Target, a bacterial 2-dehydro-3-deoxy-6-phosphogalactonate aldolase: MTREIIAILRGLTTAEAEPVADALINAGITKIEVPLNSPDPFETIRRMIVHAGNRALIGAGTVLDPVQVGQLREIGAGMVVSPDCNPRVIAATKAAGMLSYPGVMTATEAFTALRNGADGLKFFPAFKLGLDGLSALKAVLPPEAATYAVGGVGPAEFGAWLKAGITGFGIGSALFKPGMSVPEIADRAAEMVAAWDAATG

Starting nanobody and first reference, numbered sequentially along its chain: EVQLLESGGGLVQPGGSLRLSCAASGRSLSDSFMAWFRQAPGKERELVSEITSDGSLYYADSVKGRFTISRDNSKNTLYLQMNSLKPEDTAVYYCNARIIERNELYNYWGQGTLVTVSS

Folding the sequences together gives this model.
């Protein structure tokens, strides 16, 4: 059973790709994305994919353009995470055999994403939506739609959000910031995993 | 569990041909995206060719017209026919399969098969 925690490694450098991936994977976080506004992001992601092999799903965040989806296909990436709901990015992602996680905040954006084949909805920023907003949207969304809370939601909130029906979480600065040591990342990853396990039983 | 096993690599002279196979076990991959990647010594892994779940084909510019990807769903096997081989085709060739089900990507890599093109 895979934990639905997506690590968001904004600002990760290429040299950090393998040791940070190992720290996350060893802790039990096996869904990892590197935002494309990070240094040399395609090289970083490529090295991570080769290193991780079958142990993790590696992809990119902050993917705004179908051309970037093509570049990700060529290096073997598995998922595309976006801050916005762009139908062209979603369709290109699905045509390339990757998972698509576009950002949404409204019913119109959510249904646009789903109609274009999105695999999950990234509610961003989640703290602005809140649990009441989630409940309201889930009342009209297909019950099978996967939903991810991103932004301002950390391990102390996992239980409440999971009880409200969220599928998972995208975790950024609470897990990784530029300059953070590998042991510190491992400790934070263990905290996230422990909070997930406590909240899911 | 899905496993991918590549075979058919070897030593071949420039201008020669090889046919790589990737036998899949554990589940049918007929509805999957399947691909060949390669990694030359000191270089990074690159996509060579792909066959999508709906049968569309992709070839990297460096191999177009020389390589042909195909699959045989009855044998659960992916093939790469490599003709007119060049020294720059020397690499370990990896089989890749991707299946998306219910918000999950099952992404499988083989262990690779070495192709050496030299006199």
């Amino acid at each position: 059973m895979t934990r639905e925690i997506i690590a968001i490694l904004r600002g990760l450098t290429t040299a950090e790709a393998e040791p940070v991936a190992d720290a996350l994977i060893n802790a039990g976080i096996t869904k990892i994305e590197v935002p494309l506004n990070s240094p040399d992001p395609f090289e970083t992601i490529r090295r991570m994919i080769v290193h991780a092999g079958n142990r993790a799903l590696i992809g990119a965040g902050t993917v705004l353009d179908p051309v970037q989806v093509g570049q990700l296909r060529e290096i073997g990436a598995g998922m595309v995470v976006s801050p916005d709901c762009n139908p062209r990015v979603i369709a290109a992602t699905k045509a390339a055999g990757m998972l698509s996680y576009p950002g949404v905040m409204t019913a119109t954006e959510a249904f646009t994403a789903l109609r274009n084949g999105a695999d999950g909805l990234k509610f961003f920023p989640a703290f602005k939506l809140g649990l009441d907003g989630l409940s309201a949207l889930k009342a009209v969304l297909p019950p099978e739609a996967a939903t991810y809370a991103v932004g301002g939601v950390g391990p102390a909130e996992f239980g409440a959000w999971l009880k409200a029906g969220i599928t998972g979480f995208g975790i950024g600065s609470a897990l990784f910031k530029p300059g953070m040591s590998v042991p510190e990342i491992a400790d934070r990853a263990a905290e996230m995993v422990a909070a997930w396990d406590a909240a899911t039983g | 569990e899905v496993q991918l096993l590549e075979s058919g690599g070897g030593l071949v002279q420039p201008g020669g041909s090889l046919r790589l196979s990737c036998a899949a076990s554990g589940r049918s991959l007929s509805d999957s995206f399947m691909a060949w990647f390669r990694q030359a010594p000191g270089k990074e892994r690159e996509l060579v060719s792909e066959i999508t779940s709906d049968g569309s084909l992709y070839y990297a510019d460096s191999v177009k017209g020389r390589f042909t990807i195909s699959r045989d769903n009855s044998k659960n096997t992916l093939y790469l026919q490599m003709n007119s081989l060049k020294p720059e085709d020397t690499a370990v060739y990896y089989c890749n399969a991707r299946i998306i089900e219910r918000n999950e990507l099952y992404n499988y890599w083989g262990q690779g098969t070495l192709v050496t093109v030299s006199s």

All structures and binding changes described here come from computed predictions, not measurements.

## Step 1: Position 100

I100→Y, in the binder's CDR3, is predicted to weaken binding sharply. Isoleucine rests against target G97, M98 and L99, whereas the variant cannot be placed reliably. The aromatic ring may be too bulky here.

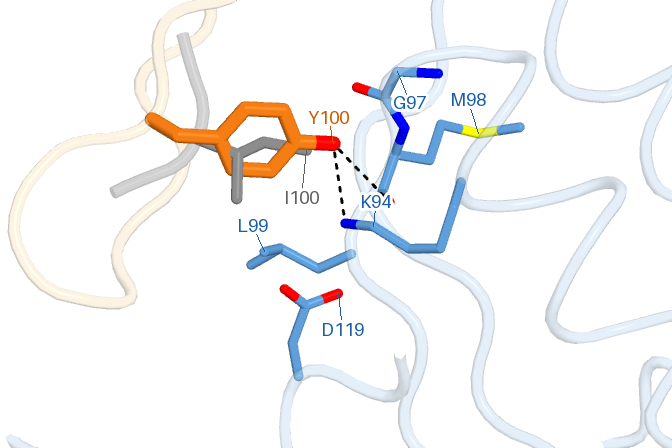
I100→Y near target G97, M98 and L99, with the old side chain gray, the new one orange and target residues blue. Throughout, dashed lines are the polar contacts of just the one model drawn; the text goes by what most predictions agree on, which may be fewer bonds.

## Step 2: Positions 33 and 105

F33→Y in CDR1 with L105→R in CDR3 is strongly disfavored by the calculation. F33 covers target A95, A96 and G97, while L105 meets L57, G78 and L99. Both substitutions add polarity at largely nonpolar contacts, but no dependable complex emerges and either could be responsible.

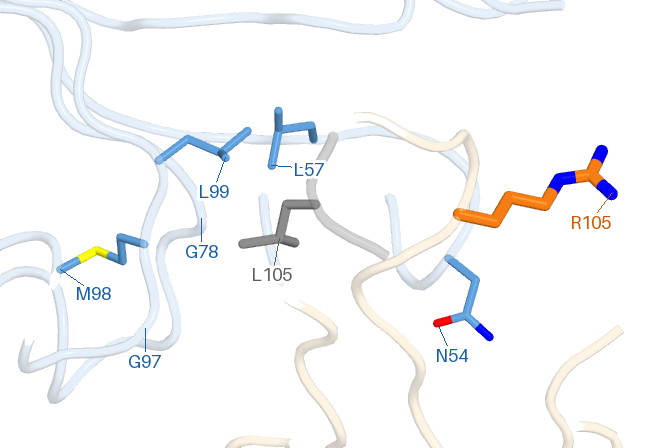
L105→R overlaid on the reference pose, near target L57, G78 and L99.

## Step 3: Positions 33 and 104

Pairing F33→Y with E104→F in CDR3 is predicted to be very harmful. E104 forms a salt bridge with target K31, despite lying near the like-charged E4. Phenylalanine cannot supply that bridge, although the uncertain geometry and the accompanying tyrosine leave the cause open.

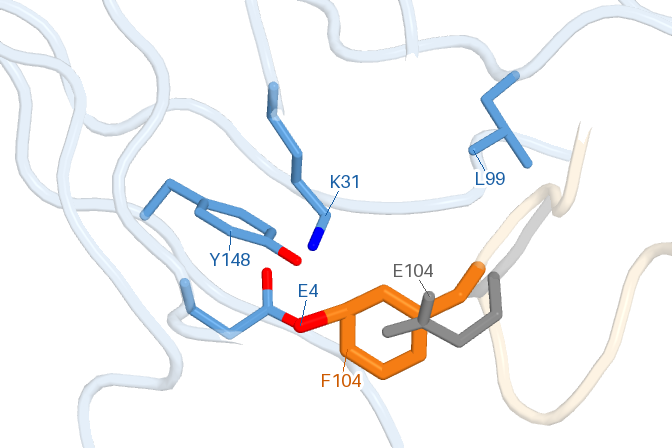
E104→F near target E4 and K31.

## Step 4: Position 58

Y58→R, in CDR2, is predicted to be neutral. Tyrosine lies against R73 on a target helix, which the new arginine only grazes. This contact seems to contribute little, and the reference is unchanged.

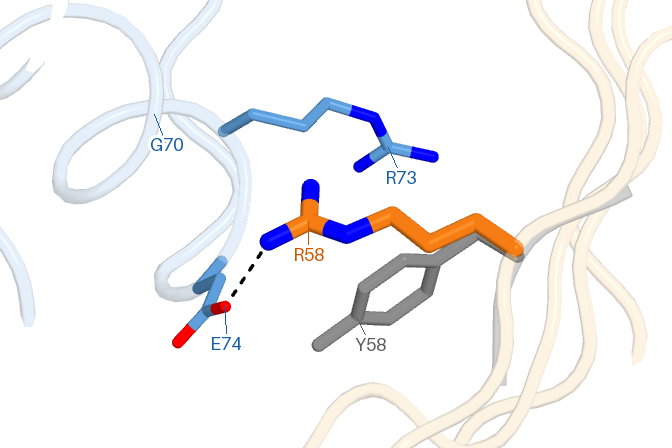
Y58→R near target R73 and E74.

## Step 5: Position 105

With L105→F, the modelled interface deteriorates. The ring keeps target L57 but exchanges G78 and L99 for N54 and A56, and the binder shifts. Binder R102 gains a salt bridge to target E4, while framework residues F37 and L47 lose a contact with target G76 and a backbone hydrogen bond to E74, respectively. The displacement may cost more than it returns.

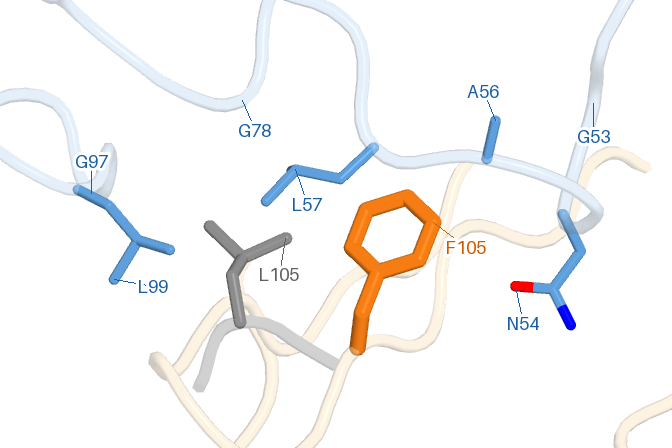
L105→F near target N54, A56 and L57.

## Step 6: Positions 98 and 107

The CDR3 substitutions R98→W and N107→E are together predicted to be severely deleterious, and the variant has no reliable placement. R98 donates hydrogen bonds to the target backbone at A96 and G97, whereas N107 only skims N54 and G76. Losing arginine's flexible donor group is a plausible cause, though untested alone.

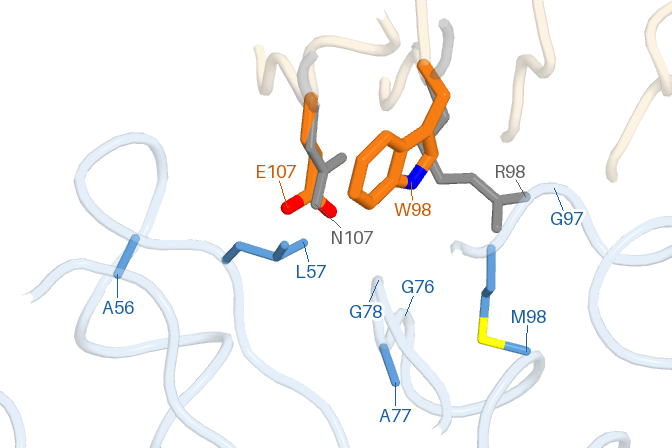
R98→W and N107→E overlaid on the reference pose, near target G76 and G97.

## Step 7: Positions 100 and 105

I100→Y with L105→K is predicted to weaken binding greatly. Both original side chains touch target L99, and the variant's contacts cannot be established. Since the tyrosine alone was as damaging in step 1, little can be concluded about lysine.

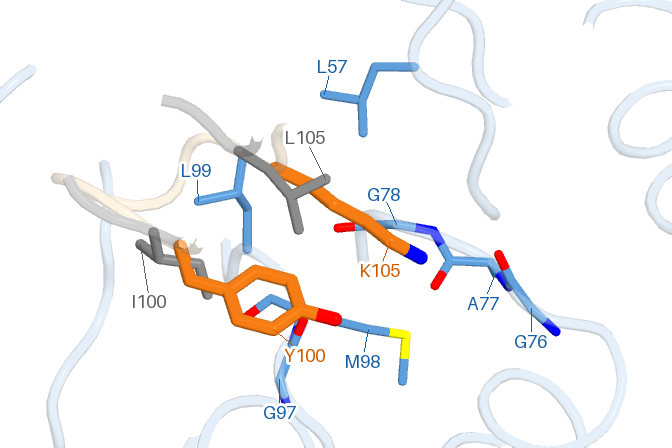
I100→Y and L105→K overlaid on the reference pose, near target L57, M98 and L99.

## Step 8: Positions 100 and 105

I100→M with L105→N is predicted to be harmless, but is not retained. Methionine touches target K94 and G97, and asparagine finds no lasting partner. Binder N103 loses its hydrogen bonds to target Y101 and Y148, while binder N107 gains one to the backbone of G76. Such exchanges may balance, suggesting that a hydrophobic residue at 105 is not indispensable.

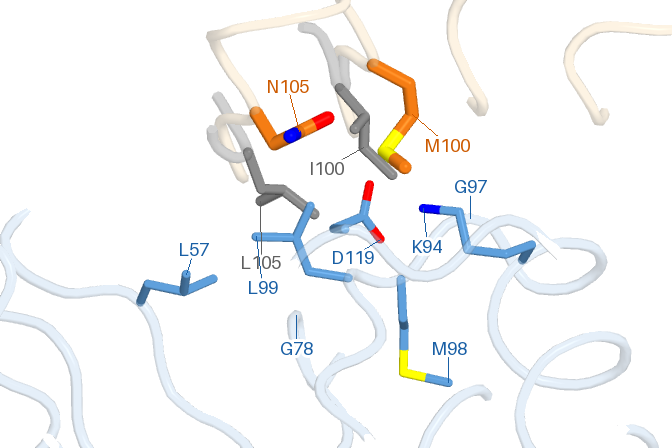
I100→M and L105→N near target L57, K94 and G97.

## Step 9: Positions 50 and 107

The modelled interface improves with E50→D in CDR2 and N107→Q, and this pair becomes the reference. The shorter acid preserves the salt bridge to target R73, while glutamine makes no persistent contact. Binder T52 takes over from F33 against target A95, and binder R98 now bonds to the backbone of G76, A77 and G97. A small reseating may explain the gain, which cannot be assigned to either substitution.

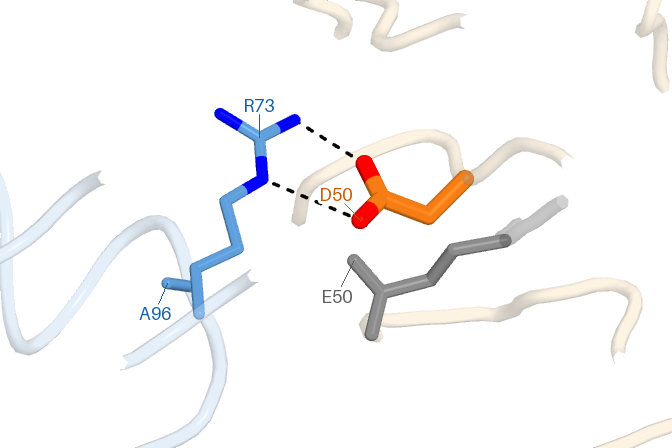
E50→D near target R73 and A96.

## Step 10: Positions 33 and 50

Combining F33→Y with the reversion D50→E is predicted to be highly deleterious. Tyrosine keeps target A96 and G97 and adds a hydrogen bond to the K94 backbone, but glutamate loses the R73 salt bridge. The new T52 and R98 contacts with A95 and G76 also disappear. Every variant carrying Y33 has fared badly, although none isolates it.

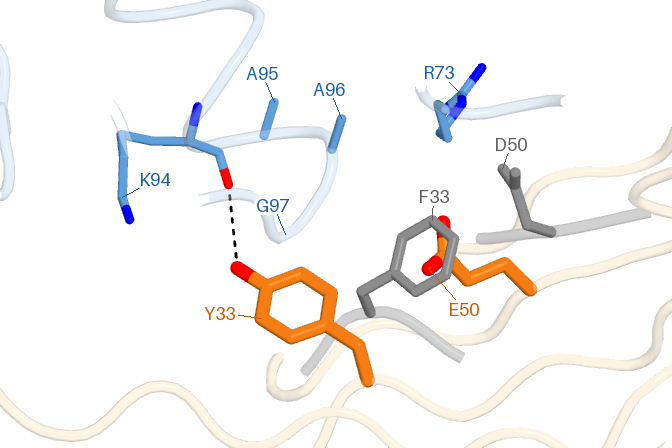
F33→Y and D50→E near target R73, K94 and A96.

## Step 11: Positions 58 and 98

The calculation heavily disfavors Y58→H with R98→A and yields no trustworthy arrangement. In the reference, Y58 touches target E74. Because position 58 tolerated a change earlier, the likelier cause is alanine's inability to replace the hydrogen bonds from R98 to the target backbone.

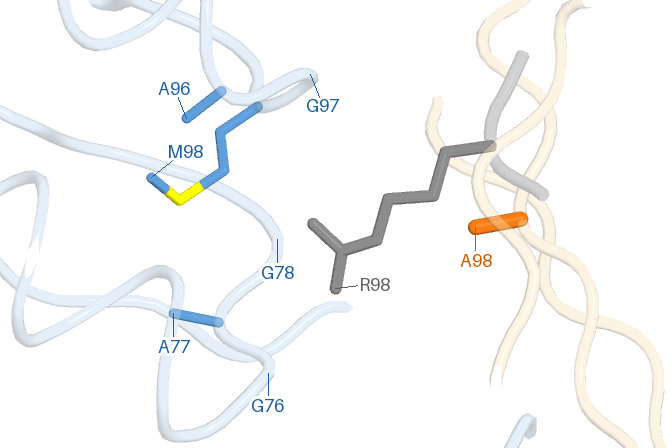
R98→A near target G76, A77 and G97.

## Step 12: Positions 98 and 105

R98→Q with L105→F is predicted to be very harmful, again leaving the complex unresolved. Glutamine can donate hydrogen bonds but is shorter than arginine and uncharged, so it may serve target G76, A77 and G97 poorly. The ring replacing leucine beside target L57 could also contribute.

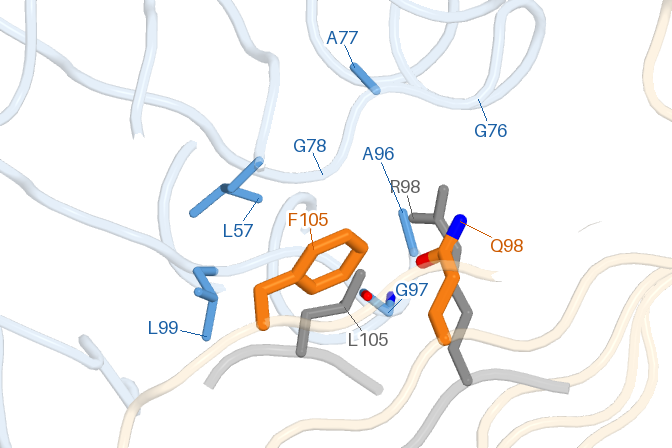
R98→Q and L105→F near target L57, G76 and G97.

## Step 13: Position 103

N103→L, in CDR3, is predicted to strengthen binding and is carried forward. Asparagine's hydrogen bonds to target Y101 and Y148 give way to leucine contacts with E4, D119 and A146, plus a backbone hydrogen bond to K31. Binder E104 also gains a hydrogen bond to target T2. The benefit probably reflects a better seated loop.

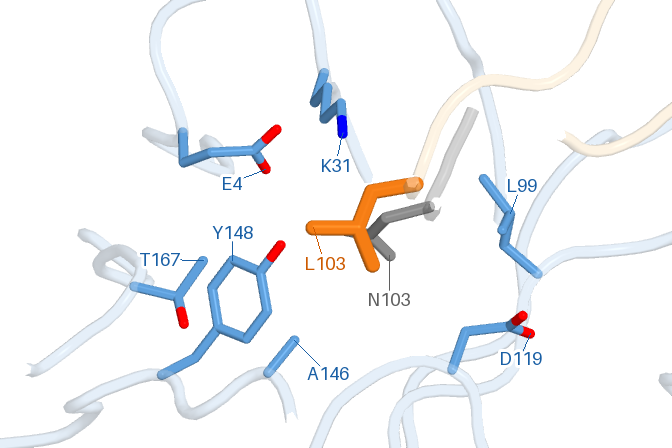
N103→L near target E4, K31, D119 and A146.

## Step 14: Position 105

On this reference, L105→F is predicted to be neutral, so leucine stays. The ring keeps target L57 and G78 and adds A77. Binder R98 trades backbone partners G76 and A77 for R73, while binder Q107 bonds to target N54 and G76. The contrast with step 5 shows that a substitution's effect depends on the surrounding sequence.

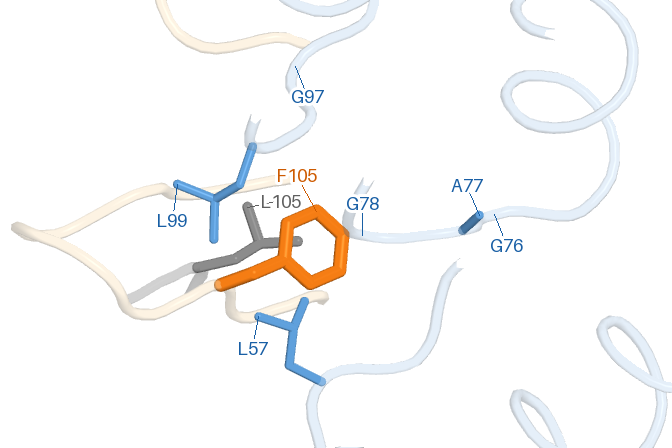
L105→F near target L57, A77 and G78.

## Step 15: Positions 103 and 105

L103→R with L105→F is predicted to be beneficial, and both are kept. Arginine gives up the K31 backbone bond but retains target A146, forms a salt bridge with E4 and hydrogen bonds to Y148. Phenylalanine sits as in step 14, where it made no difference alone. The gain therefore points to arginine, whose charge complements E4, at least with F105 present.

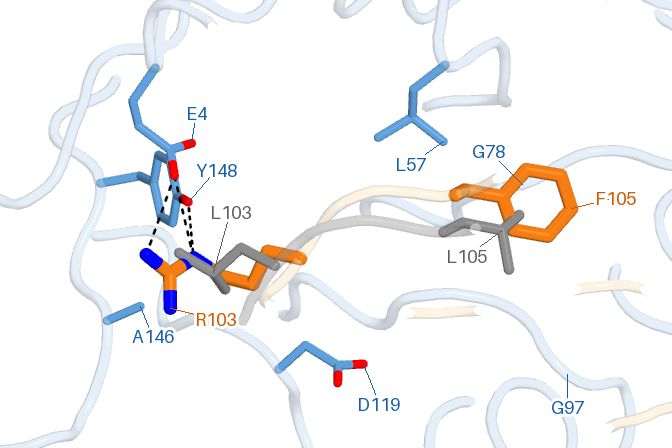
L103→R and L105→F near target E4, L57 and Y148.

## What the predictions favor

The best design carries E50→D, N103→R, L105→F and N107→Q, and is predicted to bind far more strongly than the starting nanobody: EVQLLESGGGLVQPGGSLRLSCAASGRSLSDSFMAWFRQAPGKERELVSDITSDGSLYYADSVKGRFTISRDNSKNTLYLQMNSLKPEDTAVYYCNARIIERREFYQYWGQGTLVTVSS

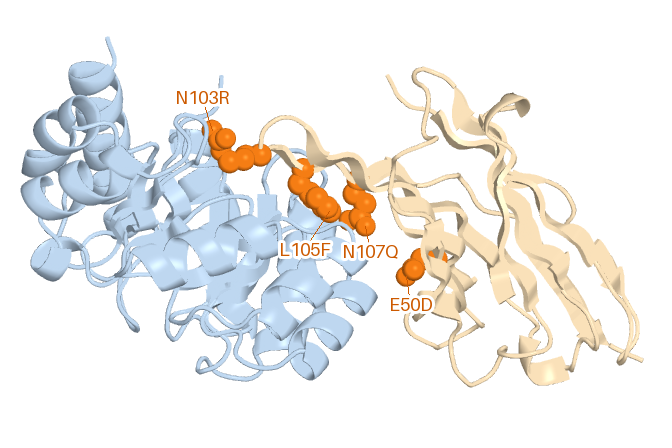
The final complex, with the target pale blue, the binder pale orange and side chains differing from the start as orange spheres.

The predictions favor an interface carried mainly by CDR3. Arginine at 98 donates hydrogen bonds to the target backbone, and an aliphatic residue at 100 lies against target M98 and L99. Position 103 does best with arginine reaching target E4, beside a glutamate at 104 that pairs with K31. Leucine or phenylalanine at 105 covers target L57, with the ring tolerated only in some backgrounds.

Outside CDR3, the favored design has F33 over target A96 and G97, D50 paired with target R73, and framework E44 paired with target R46, the last untested by substitution. Position 58 appears permissive.

The clearest substitution to avoid is tyrosine at 100. Replacing R98, introducing Y33, removing the acid at 104 and placing a positive charge at 105 are also suspect, though each was disfavored only in combination with another change.